# Nanobody design against an alpha-glycerophosphate oxidase C-terminal domain-containing protein

The starting design is a 113-residue nanobody (VHH) that the modelling cannot place reliably on its target. That target is an alpha-glycerophosphate oxidase C-terminal domain-containing protein from a Deltaproteobacteria bacterium, possibly represented here by a single domain. All structures and binding effects below are computed, not measured.

Target sequence: MSDQRLLSPLVPGRPEILAIVDWAVHRELAQTVCDVMVRRTQLYFRDTNQGLDATEAVADRMAELLGWDEDRRNEEVLRYQDEVALSRRWRDEL

Starting nanobody: QVQLVESGGGLVQPGRSLRLSCAASGYTSGTYARAWYRQAPGKQRELVASIYYLGLTNYADSVKGRFTISRDNGKNTVYLQMNSLKPEDTAVYYCNVRSGKYWGQGTQVTVSS

Predicted structure:
């Protein structure tokens, strides 16, 4: 039975679906949320919000696929959010 | 178990303001994203605004400059300040925790002249 969650969009209004995480992990050997967001799907560059709305769904799916506990899942979410915050700091300076 | 209670909705004239509140109880981590969604009759639920752990925010293009999301971690509450309201902002507004994992029951906002 296929997992219908895998057809859910990662970011509202964008075509990328949760199954792209499975592809990134299994075929492209993604190990971190940053791997998926920056290097595999490139939502970091393609989405106007740098994929932040997808971060938790990606982390939750990677936790299922890679066996992360909740602490590791939370760590990965924070690492990606910190990457985004860093990228925006120079933009927000006046 | 996470429980979310929205408040602050109502009927207002165009150009006026409302402030929505979403109080959370139960397990809620500061690492979970907090968000407001809205759903107009006959339309899909859409993201309005999000706030993340480090204070990053995101807004739908249709509300940028008019709406402001904020939080009070001491009260475990998230707010949506809605200024310059337009008839197209009419919808049921839902608060959300953990990217769609937990939802409130919604509060109606109606903007009508």
């Amino acid at each position: 039975m296929s997992d219908q969650r895998l057809l859910s969009p990662l970011v509202p209004g964008r075509p990328e679906i949760l199954a792209i995480v499975d592809w990134a992990v299994h075929r492209e050997l993604a190990q971190t949320v940053c791997d998926v967001m920056v290097r595999r799907t490139q939502l970091y560059f393609r989405d106007t919000n740098q994929g932040l709305d997808a971060t938790e769904a990606v982390a939750d799916r990677m936790a299922e696929l890679l066996g992360w506990d909740e602490d590791r899942r939370n760590e990965e979410v924070l690492r990606y959010q910190d990457e985004v915050a860093l990228s925006r700091r120079w933009r927000d300076e006046l | 178990q996470v429980q979310l209670v929205e408040s602050g909705g109502g009927l207002v004239q165009p150009g006026r303001s409302l402030r929505l509140s979403c109080a959370a109880s139960g397990y809620t981590s500061g690492t979970y994203a907090r968000a407001w969604y809205r759903q107009a009759p006959g339309k899909q639920r859409e993201l309005v605004a999000s706030i993340y752990y480090l204070g990053l925010t995101n807004y739908a293009d249709s509300v940028k400059g008019r709406f402001t999301i904020s939080r009070d971690n001491g009260k475990n509450t998230v707010y949506l300040q809605m200024n310059s309201l337009k008839p197209e902002d009419t919808a049921v507004y839902y608060c959300n925790v953990r990217s769609g994992k937990y939802w409130g029951q919604g509060t109606q906002v109606t903007v009508s002249s």

Numbering is sequential along each chain and follows no antibody scheme. Mutations are always in the nanobody, and each variant is compared with the parent, the best design up to that point.

## 1. p.Ser50Asn

Ser50 in CDR2, which has no assignable contacts, becomes the larger asparagine. Predicted affinity is lower, and the starting design remains the parent. Neither has a reliable pose to explain the difference.

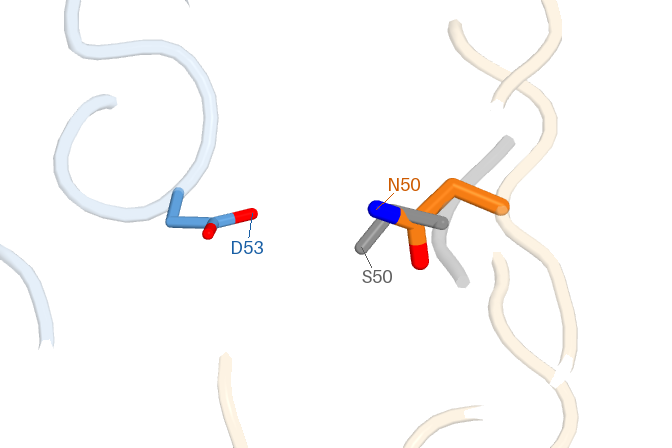
p.Ser50Asn near target Asp53, with the old side chain in gray, the new one in orange and target residues in blue. Only one of the repeated predictions is pictured each time, with dashes for its possible hydrogen bonds; the text counts only contacts that most of the models share.

## 2. p.Leu54Asn

Leu54 in CDR2, also without known partners, becomes a polar residue of similar size. Predicted affinity increases greatly, and this variant becomes the parent. The nanobody now has a defined pose, with Asn54 resting against target Gln81 and hydrogen-bonding to it and to Asp82. An amide can both donate and accept hydrogen bonds, which probably suits this polar stretch of helix.

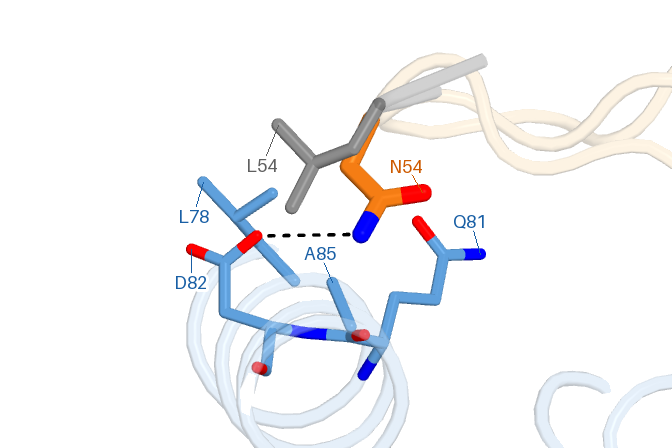
p.Leu54Asn with target Leu78, Gln81, Asp82 and Ala85.

## 3. p.Arg98Ser

Serine replaces Arg98 in CDR3, which forms a salt bridge with target Asp60 while lying near the positively charged target Arg73. The variant is predicted to bind far more weakly and is dropped. It has no reliable pose, suggesting that the salt bridge outweighs any repulsion from Arg73.

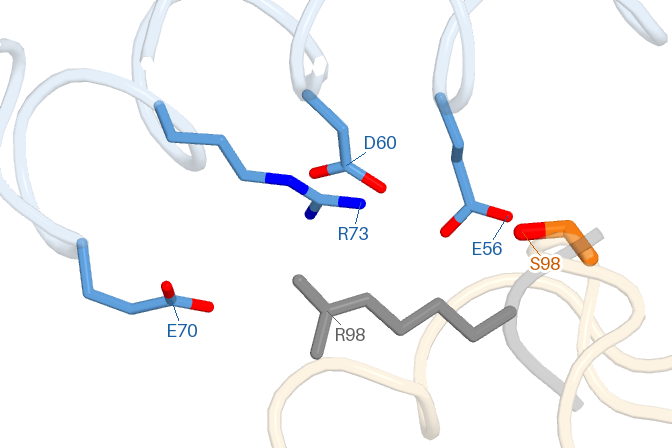
p.Arg98Ser overlaid on the parent's pose, with target Glu56, Asp60, Glu70 and Arg73.

## 4. p.Thr28Ile/p.Ala33Ser

Both mutations are in CDR1, where Thr28 has no persistent target contact and the Ala33 backbone hydrogen-bonds to target Glu56. Predicted affinity is higher, and both are carried forward.

Ile28 also makes no lasting contact, while Ser33 adds a side-chain hydrogen bond to Glu56. Elsewhere, Ser50 bonds to target Asp53, Tyr52 meets target Gln81, and Arg98 gains a salt bridge with target Glu70. The interface may settle better as a whole, but neither mutation can be credited alone.

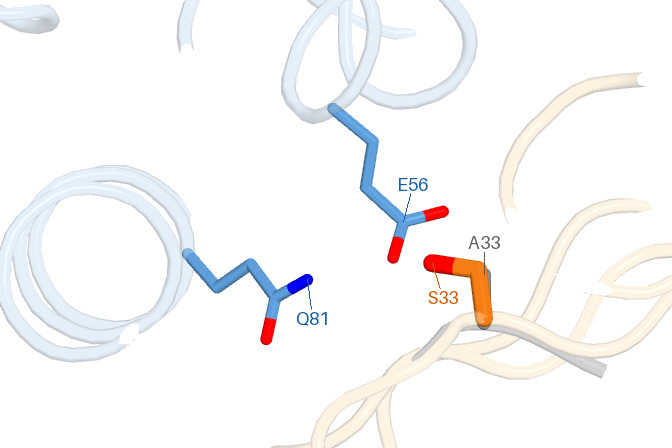
p.Ala33Ser with target Glu56 and Gln81.

## 5. p.Arg98Ser

The serine substitution is made in the new parent, where Arg98 pairs with target Asp60 and Glu70 and lies against Arg73. Predicted affinity decreases sharply, so arginine stays. The pose again becomes uncertain, probably because a short, neutral side chain cannot span the two carboxylates.

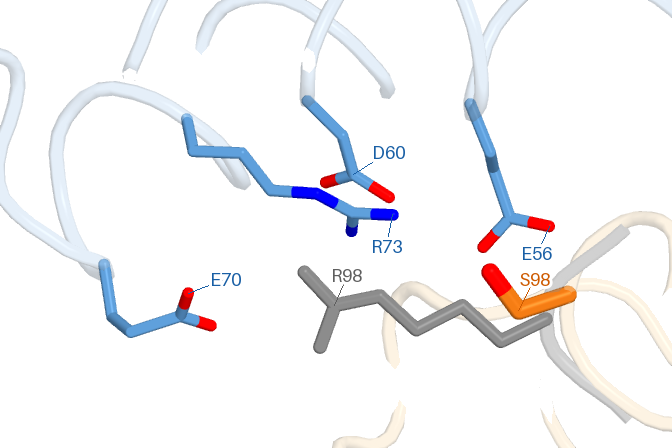
p.Arg98Ser superimposed on the parent's pose, with target Glu56, Asp60, Glu70 and Arg73.

## 6. p.Thr31Val

Thr31 in CDR1 touches and hydrogen-bonds to target Asn74, and valine swaps its hydroxyl for a methyl group. The variant is predicted to bind more tightly and becomes the parent.

Val31 contacts target Asn74, Val77 and Leu78. This largely hydrophobic patch seems to reward nonpolar packing, even though the Asn74 bond goes, Tyr52 leaves target Gln81, and Asn54 loses its Asp82 bond and its backbone's bond to Gln81.

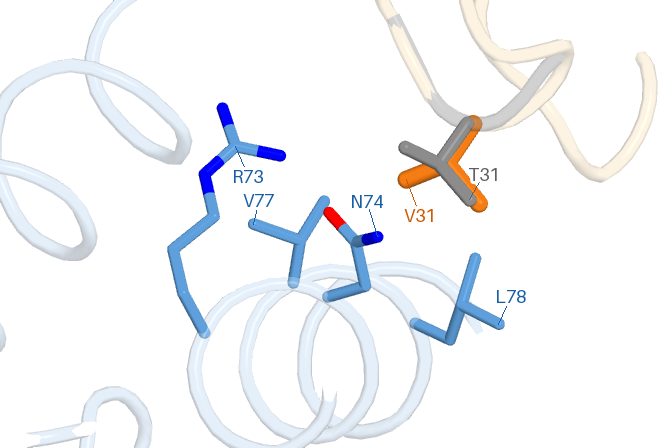
p.Thr31Val with target Arg73, Asn74, Val77 and Leu78.

## 7. p.Ser33Leu

Leucine replaces Ser33, which bonds to target Glu56 through both backbone and hydroxyl. Predicted affinity is essentially unchanged, and serine is kept. The backbone bond survives and Ser99 gains a bond to Glu56, while Leu56 loses contact with target Leu52, and Arg98 with target Arg73. The hydroxyl appears dispensable, perhaps because Ser99 compensates.

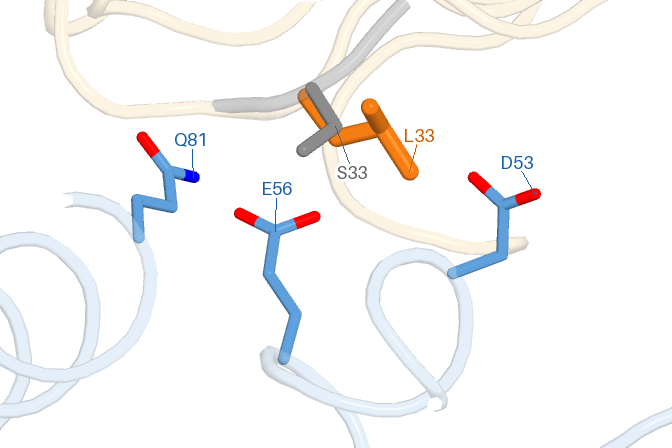
p.Ser33Leu with target Asp53, Glu56 and Gln81.

## 8. p.Leu56Ile

Leu56 in CDR2, nestled against target Leu52, Val84 and Ala85, becomes its isomer isoleucine. Predicted affinity is lower, so the parent stands. Ile56 keeps Leu52 and Ala85 but misses Val84. Branching closer to the backbone probably fits this hydrophobic surface less well.

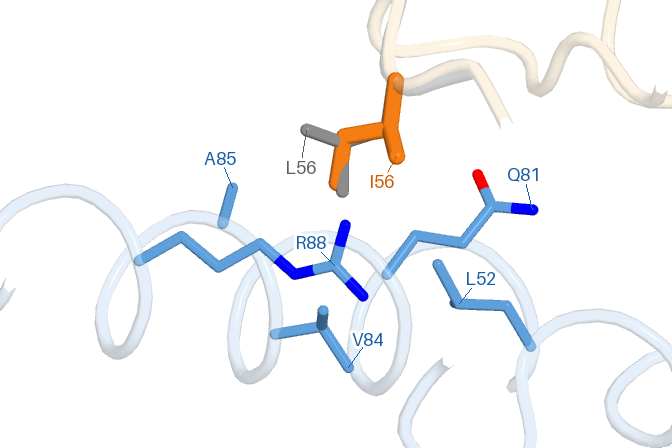
p.Leu56Ile with target Leu52, Gln81, Val84, Ala85 and Arg88.

## 9. p.Leu56Val

The same leucine, covering target Leu52, Val84 and Ala85, is shortened to valine. This variant is predicted to bind much more weakly and is set aside. Val56 reaches only Ala85, and despite some new packing elsewhere, Ser50 and Asn58 lose their bonds to target Asp53, as does Tyr52 to target Asn49. The shorter side chain may unsettle the surrounding loop.

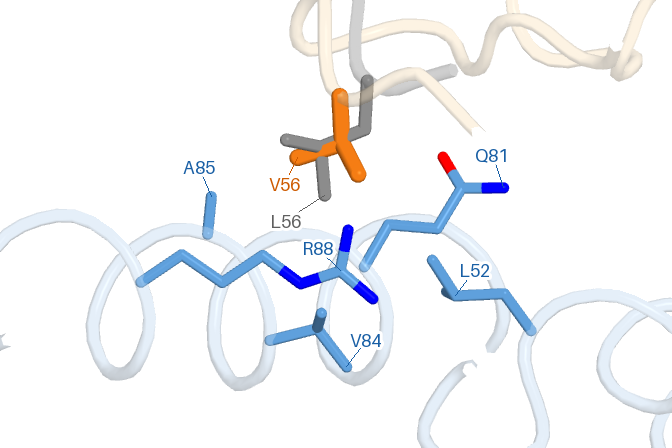
p.Leu56Val with target Leu52, Gln81, Val84, Ala85 and Arg88.

## 10. p.Leu56Thr

Threonine, shaped like valine but polar, takes the place of Leu56 on that nonpolar patch. Predicted affinity is far lower, and leucine is retained. Thr56 only grazes target Leu52, Gln81, Ala85 and Arg88. Other contacts shift both ways, but even a new bond from the Thr57 backbone to Arg88 does not appear to offset the lost hydrophobic packing.

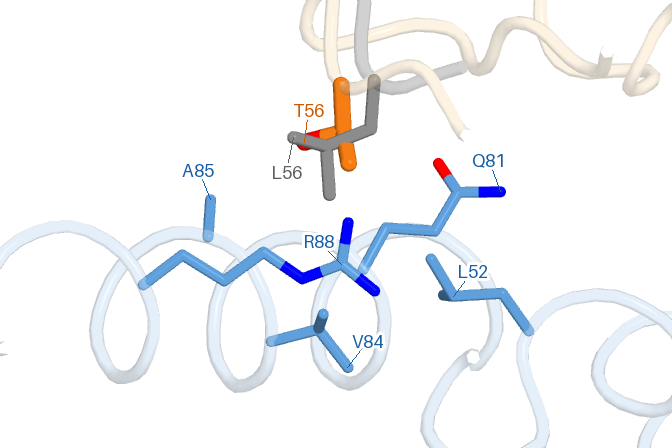
p.Leu56Thr with target Leu52, Gln81, Val84, Ala85 and Arg88.

## 11. p.Tyr32Ala/p.Tyr53Leu

Tyr32 in CDR1 hydrogen-bonds to target Glu70, while Tyr53 in CDR2 leans on target Leu78 and bonds to Gln81 through its backbone. With alanine and leucine in their places, predicted affinity decreases, and neither is kept.

Ala32 merely brushes target Glu56. Leu53 holds the backbone bond and contacts target Val77 and Leu78, and Asn54 regains its lost bonds, but Val31 loses Leu78 and Leu56 loses target Leu52. The missing Glu70 bond or competition for Leu78 could be responsible; the effects cannot be separated.

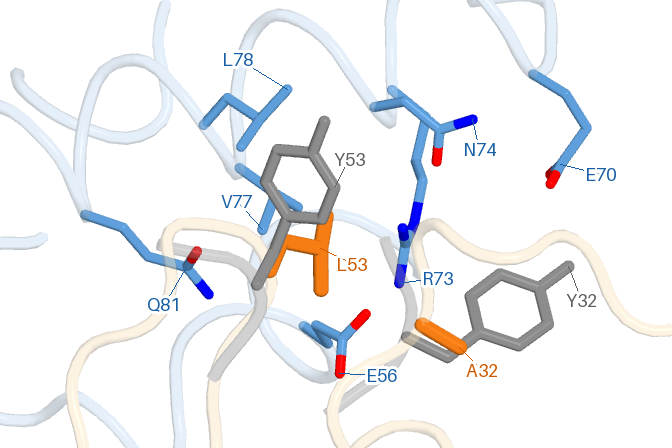
p.Tyr32Ala/p.Tyr53Leu with target Glu56, Glu70, Arg73, Asn74, Val77, Leu78 and Gln81.

## 12. p.Thr57Ser

Thr57 in CDR2, in only glancing contact with target Asn49, loses a methyl group. Predicted affinity stays about level, and the parent is unchanged. Ser57 has no regular partner, consistent with a peripheral position.

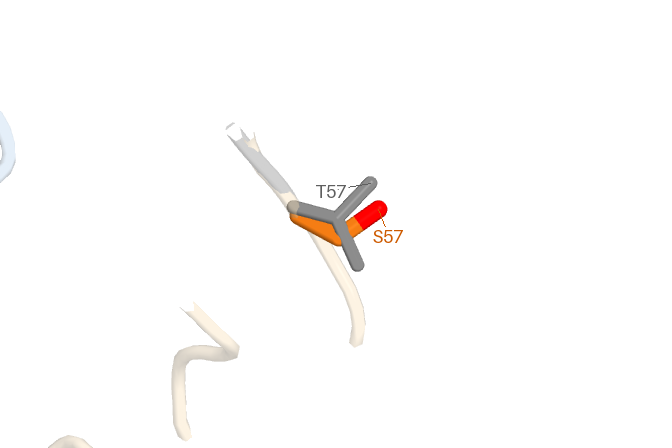
p.Thr57Ser, with no target residue near enough to draw.

## 13. p.Arg98His

Histidine replaces the arginine that bridges target Asp60 and Glu70. The variant is predicted to bind far more weakly and is discarded. No dependable pose emerges. Histidine is shorter and mostly uncharged at neutral pH, so it probably lacks both the reach and the charge this site favors.

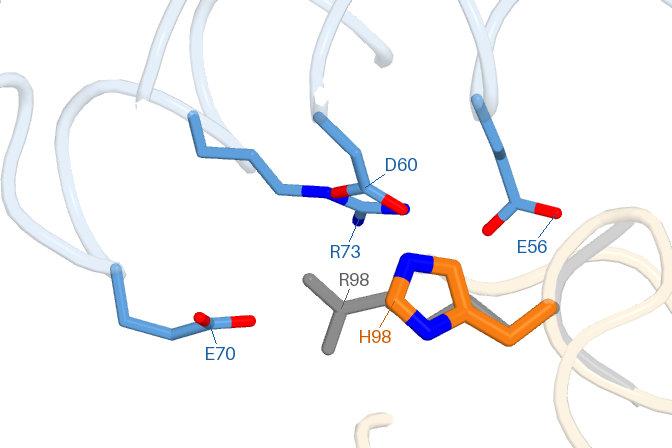
p.Arg98His overlaid on the parent's pose, with target Glu56, Asp60, Glu70 and Arg73.

## 14. p.Tyr53Gly

Glycine removes the Tyr53 ring from target Leu78, at a position whose backbone bonds to target Gln81. Predicted affinity increases, making this variant the parent.

The backbone bond persists, Tyr52 returns to Gln81, and Asn54 recovers its bonds to Gln81 and Asp82, although Asn58 loses its bond to target Asp53. Less bulk or more flexibility may let CDR2 seat better. The same contacts return in the Leu53 double variant, so they alone do not guarantee a gain.

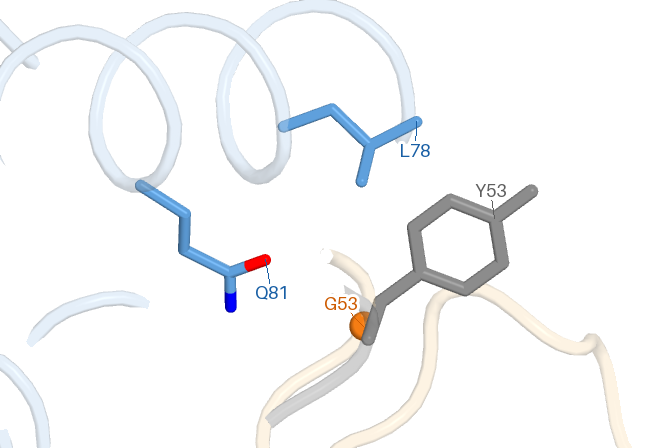
p.Tyr53Gly with target Leu78 and Gln81.

## 15. p.Ser33Asp

Ser33, hydrogen-bonded to target Glu56, becomes the negatively charged aspartate. Predicted affinity is about the same, and serine stays. Asp33 keeps the backbone bond, rests against Glu56 and adds a bond to target Gln81, which may balance the repulsion between the two acids.

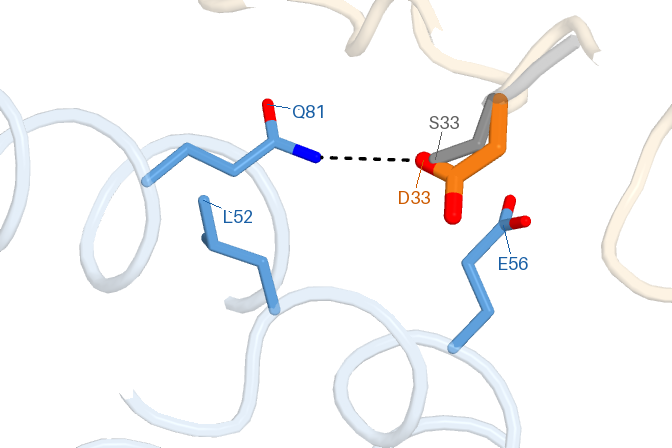
p.Ser33Asp with target Leu52, Glu56 and Gln81.

## 16. p.Tyr52Ser/p.Ser99Ala

Tyr52 in CDR2 hydrogen-bonds to target Asn49 and Asp53 and lies against Leu52 and Gln81. Ser99 in CDR3 touches target Glu56 and bonds to it through its backbone. Changing them to serine and alanine gives a much lower predicted affinity, and the parent stands. The pose is no longer reliable. Losing the well-connected tyrosine is a plausible cause, though neither mutation is tested alone.

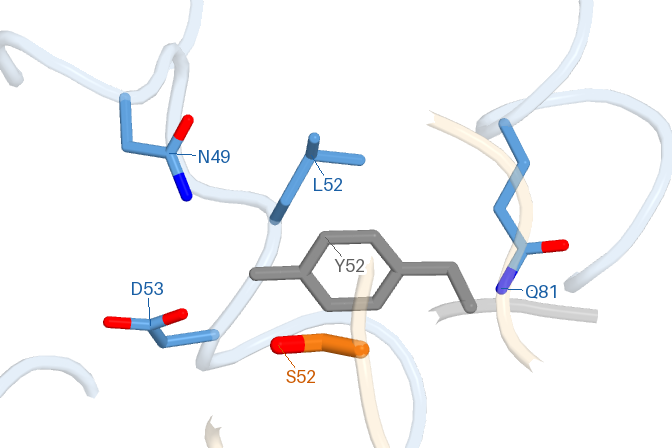
p.Tyr52Ser with target Asn49, Leu52, Asp53 and Gln81.

## 17. p.Asn54Leu

Asn54, which bonds to target Gln81 and Asp82, reverts to leucine. The variant is predicted to bind more weakly, so asparagine stays. Leu54 contacts target Leu78, Gln81 and Asp82 and keeps a bond from its own backbone to Gln81, while Tyr52 loses touch with Gln81. Nonpolar packing apparently cannot replace the amide's hydrogen bonds.

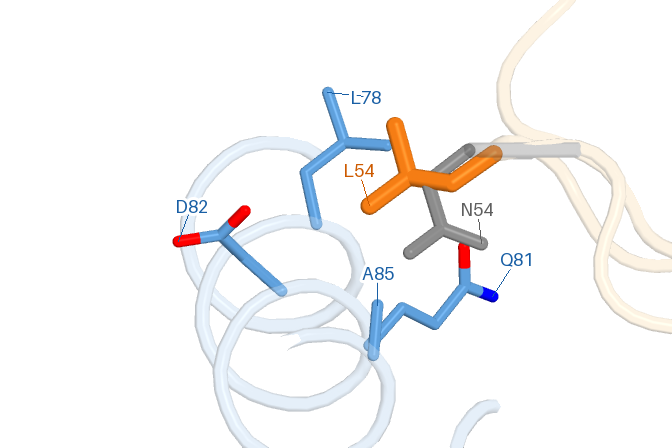
p.Asn54Leu with target Leu78, Gln81, Asp82 and Ala85.

## What the target favors

The best design is variant 14, carrying p.Thr28Ile/p.Thr31Val/p.Ala33Ser/p.Tyr53Gly/p.Leu54Asn. It has a confidently modelled interface and a far higher predicted affinity than the starting design.

Final nanobody: QVQLVESGGGLVQPGRSLRLSCAASGYISGVYSRAWYRQAPGKQRELVASIYGNGLTNYADSVKGRFTISRDNGKNTVYLQMNSLKPEDTAVYYCNVRSGKYWGQGTQVTVSS

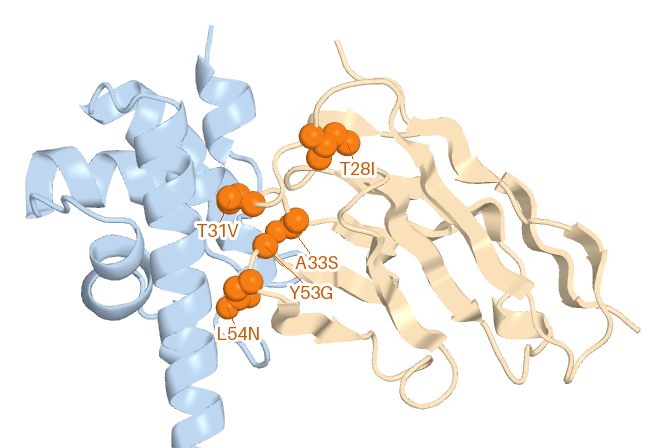
The final complex, with the target in pale blue, the nanobody in pale orange and side chains that differ from the start as orange spheres.

The predictions favor a binder that matches the mixed chemistry of this mostly helical surface. Position 98 calls for a long, positive side chain, arginine, to bridge target Asp60 and Glu70. Position 54 prefers asparagine for hydrogen bonds to target Gln81 and Asp82, and its neighbor at 53 does better as glycine than as tyrosine. The hydrophobic patches favor valine at 31, against target Val77 and Leu78, and leucine at 56, against target Val84 and Ala85.

Ser50 and Tyr52 bond to target Asp53, and the backbones of Ser33 and Ser99 hold target Glu56. Position 33 tolerates varied side chains, and 57 accepts serine or threonine. The predictions argue against short or neutral residues at 98, beta-branched residues at 56, leucine at 54, and trimming the side chains at 52 and 99 together.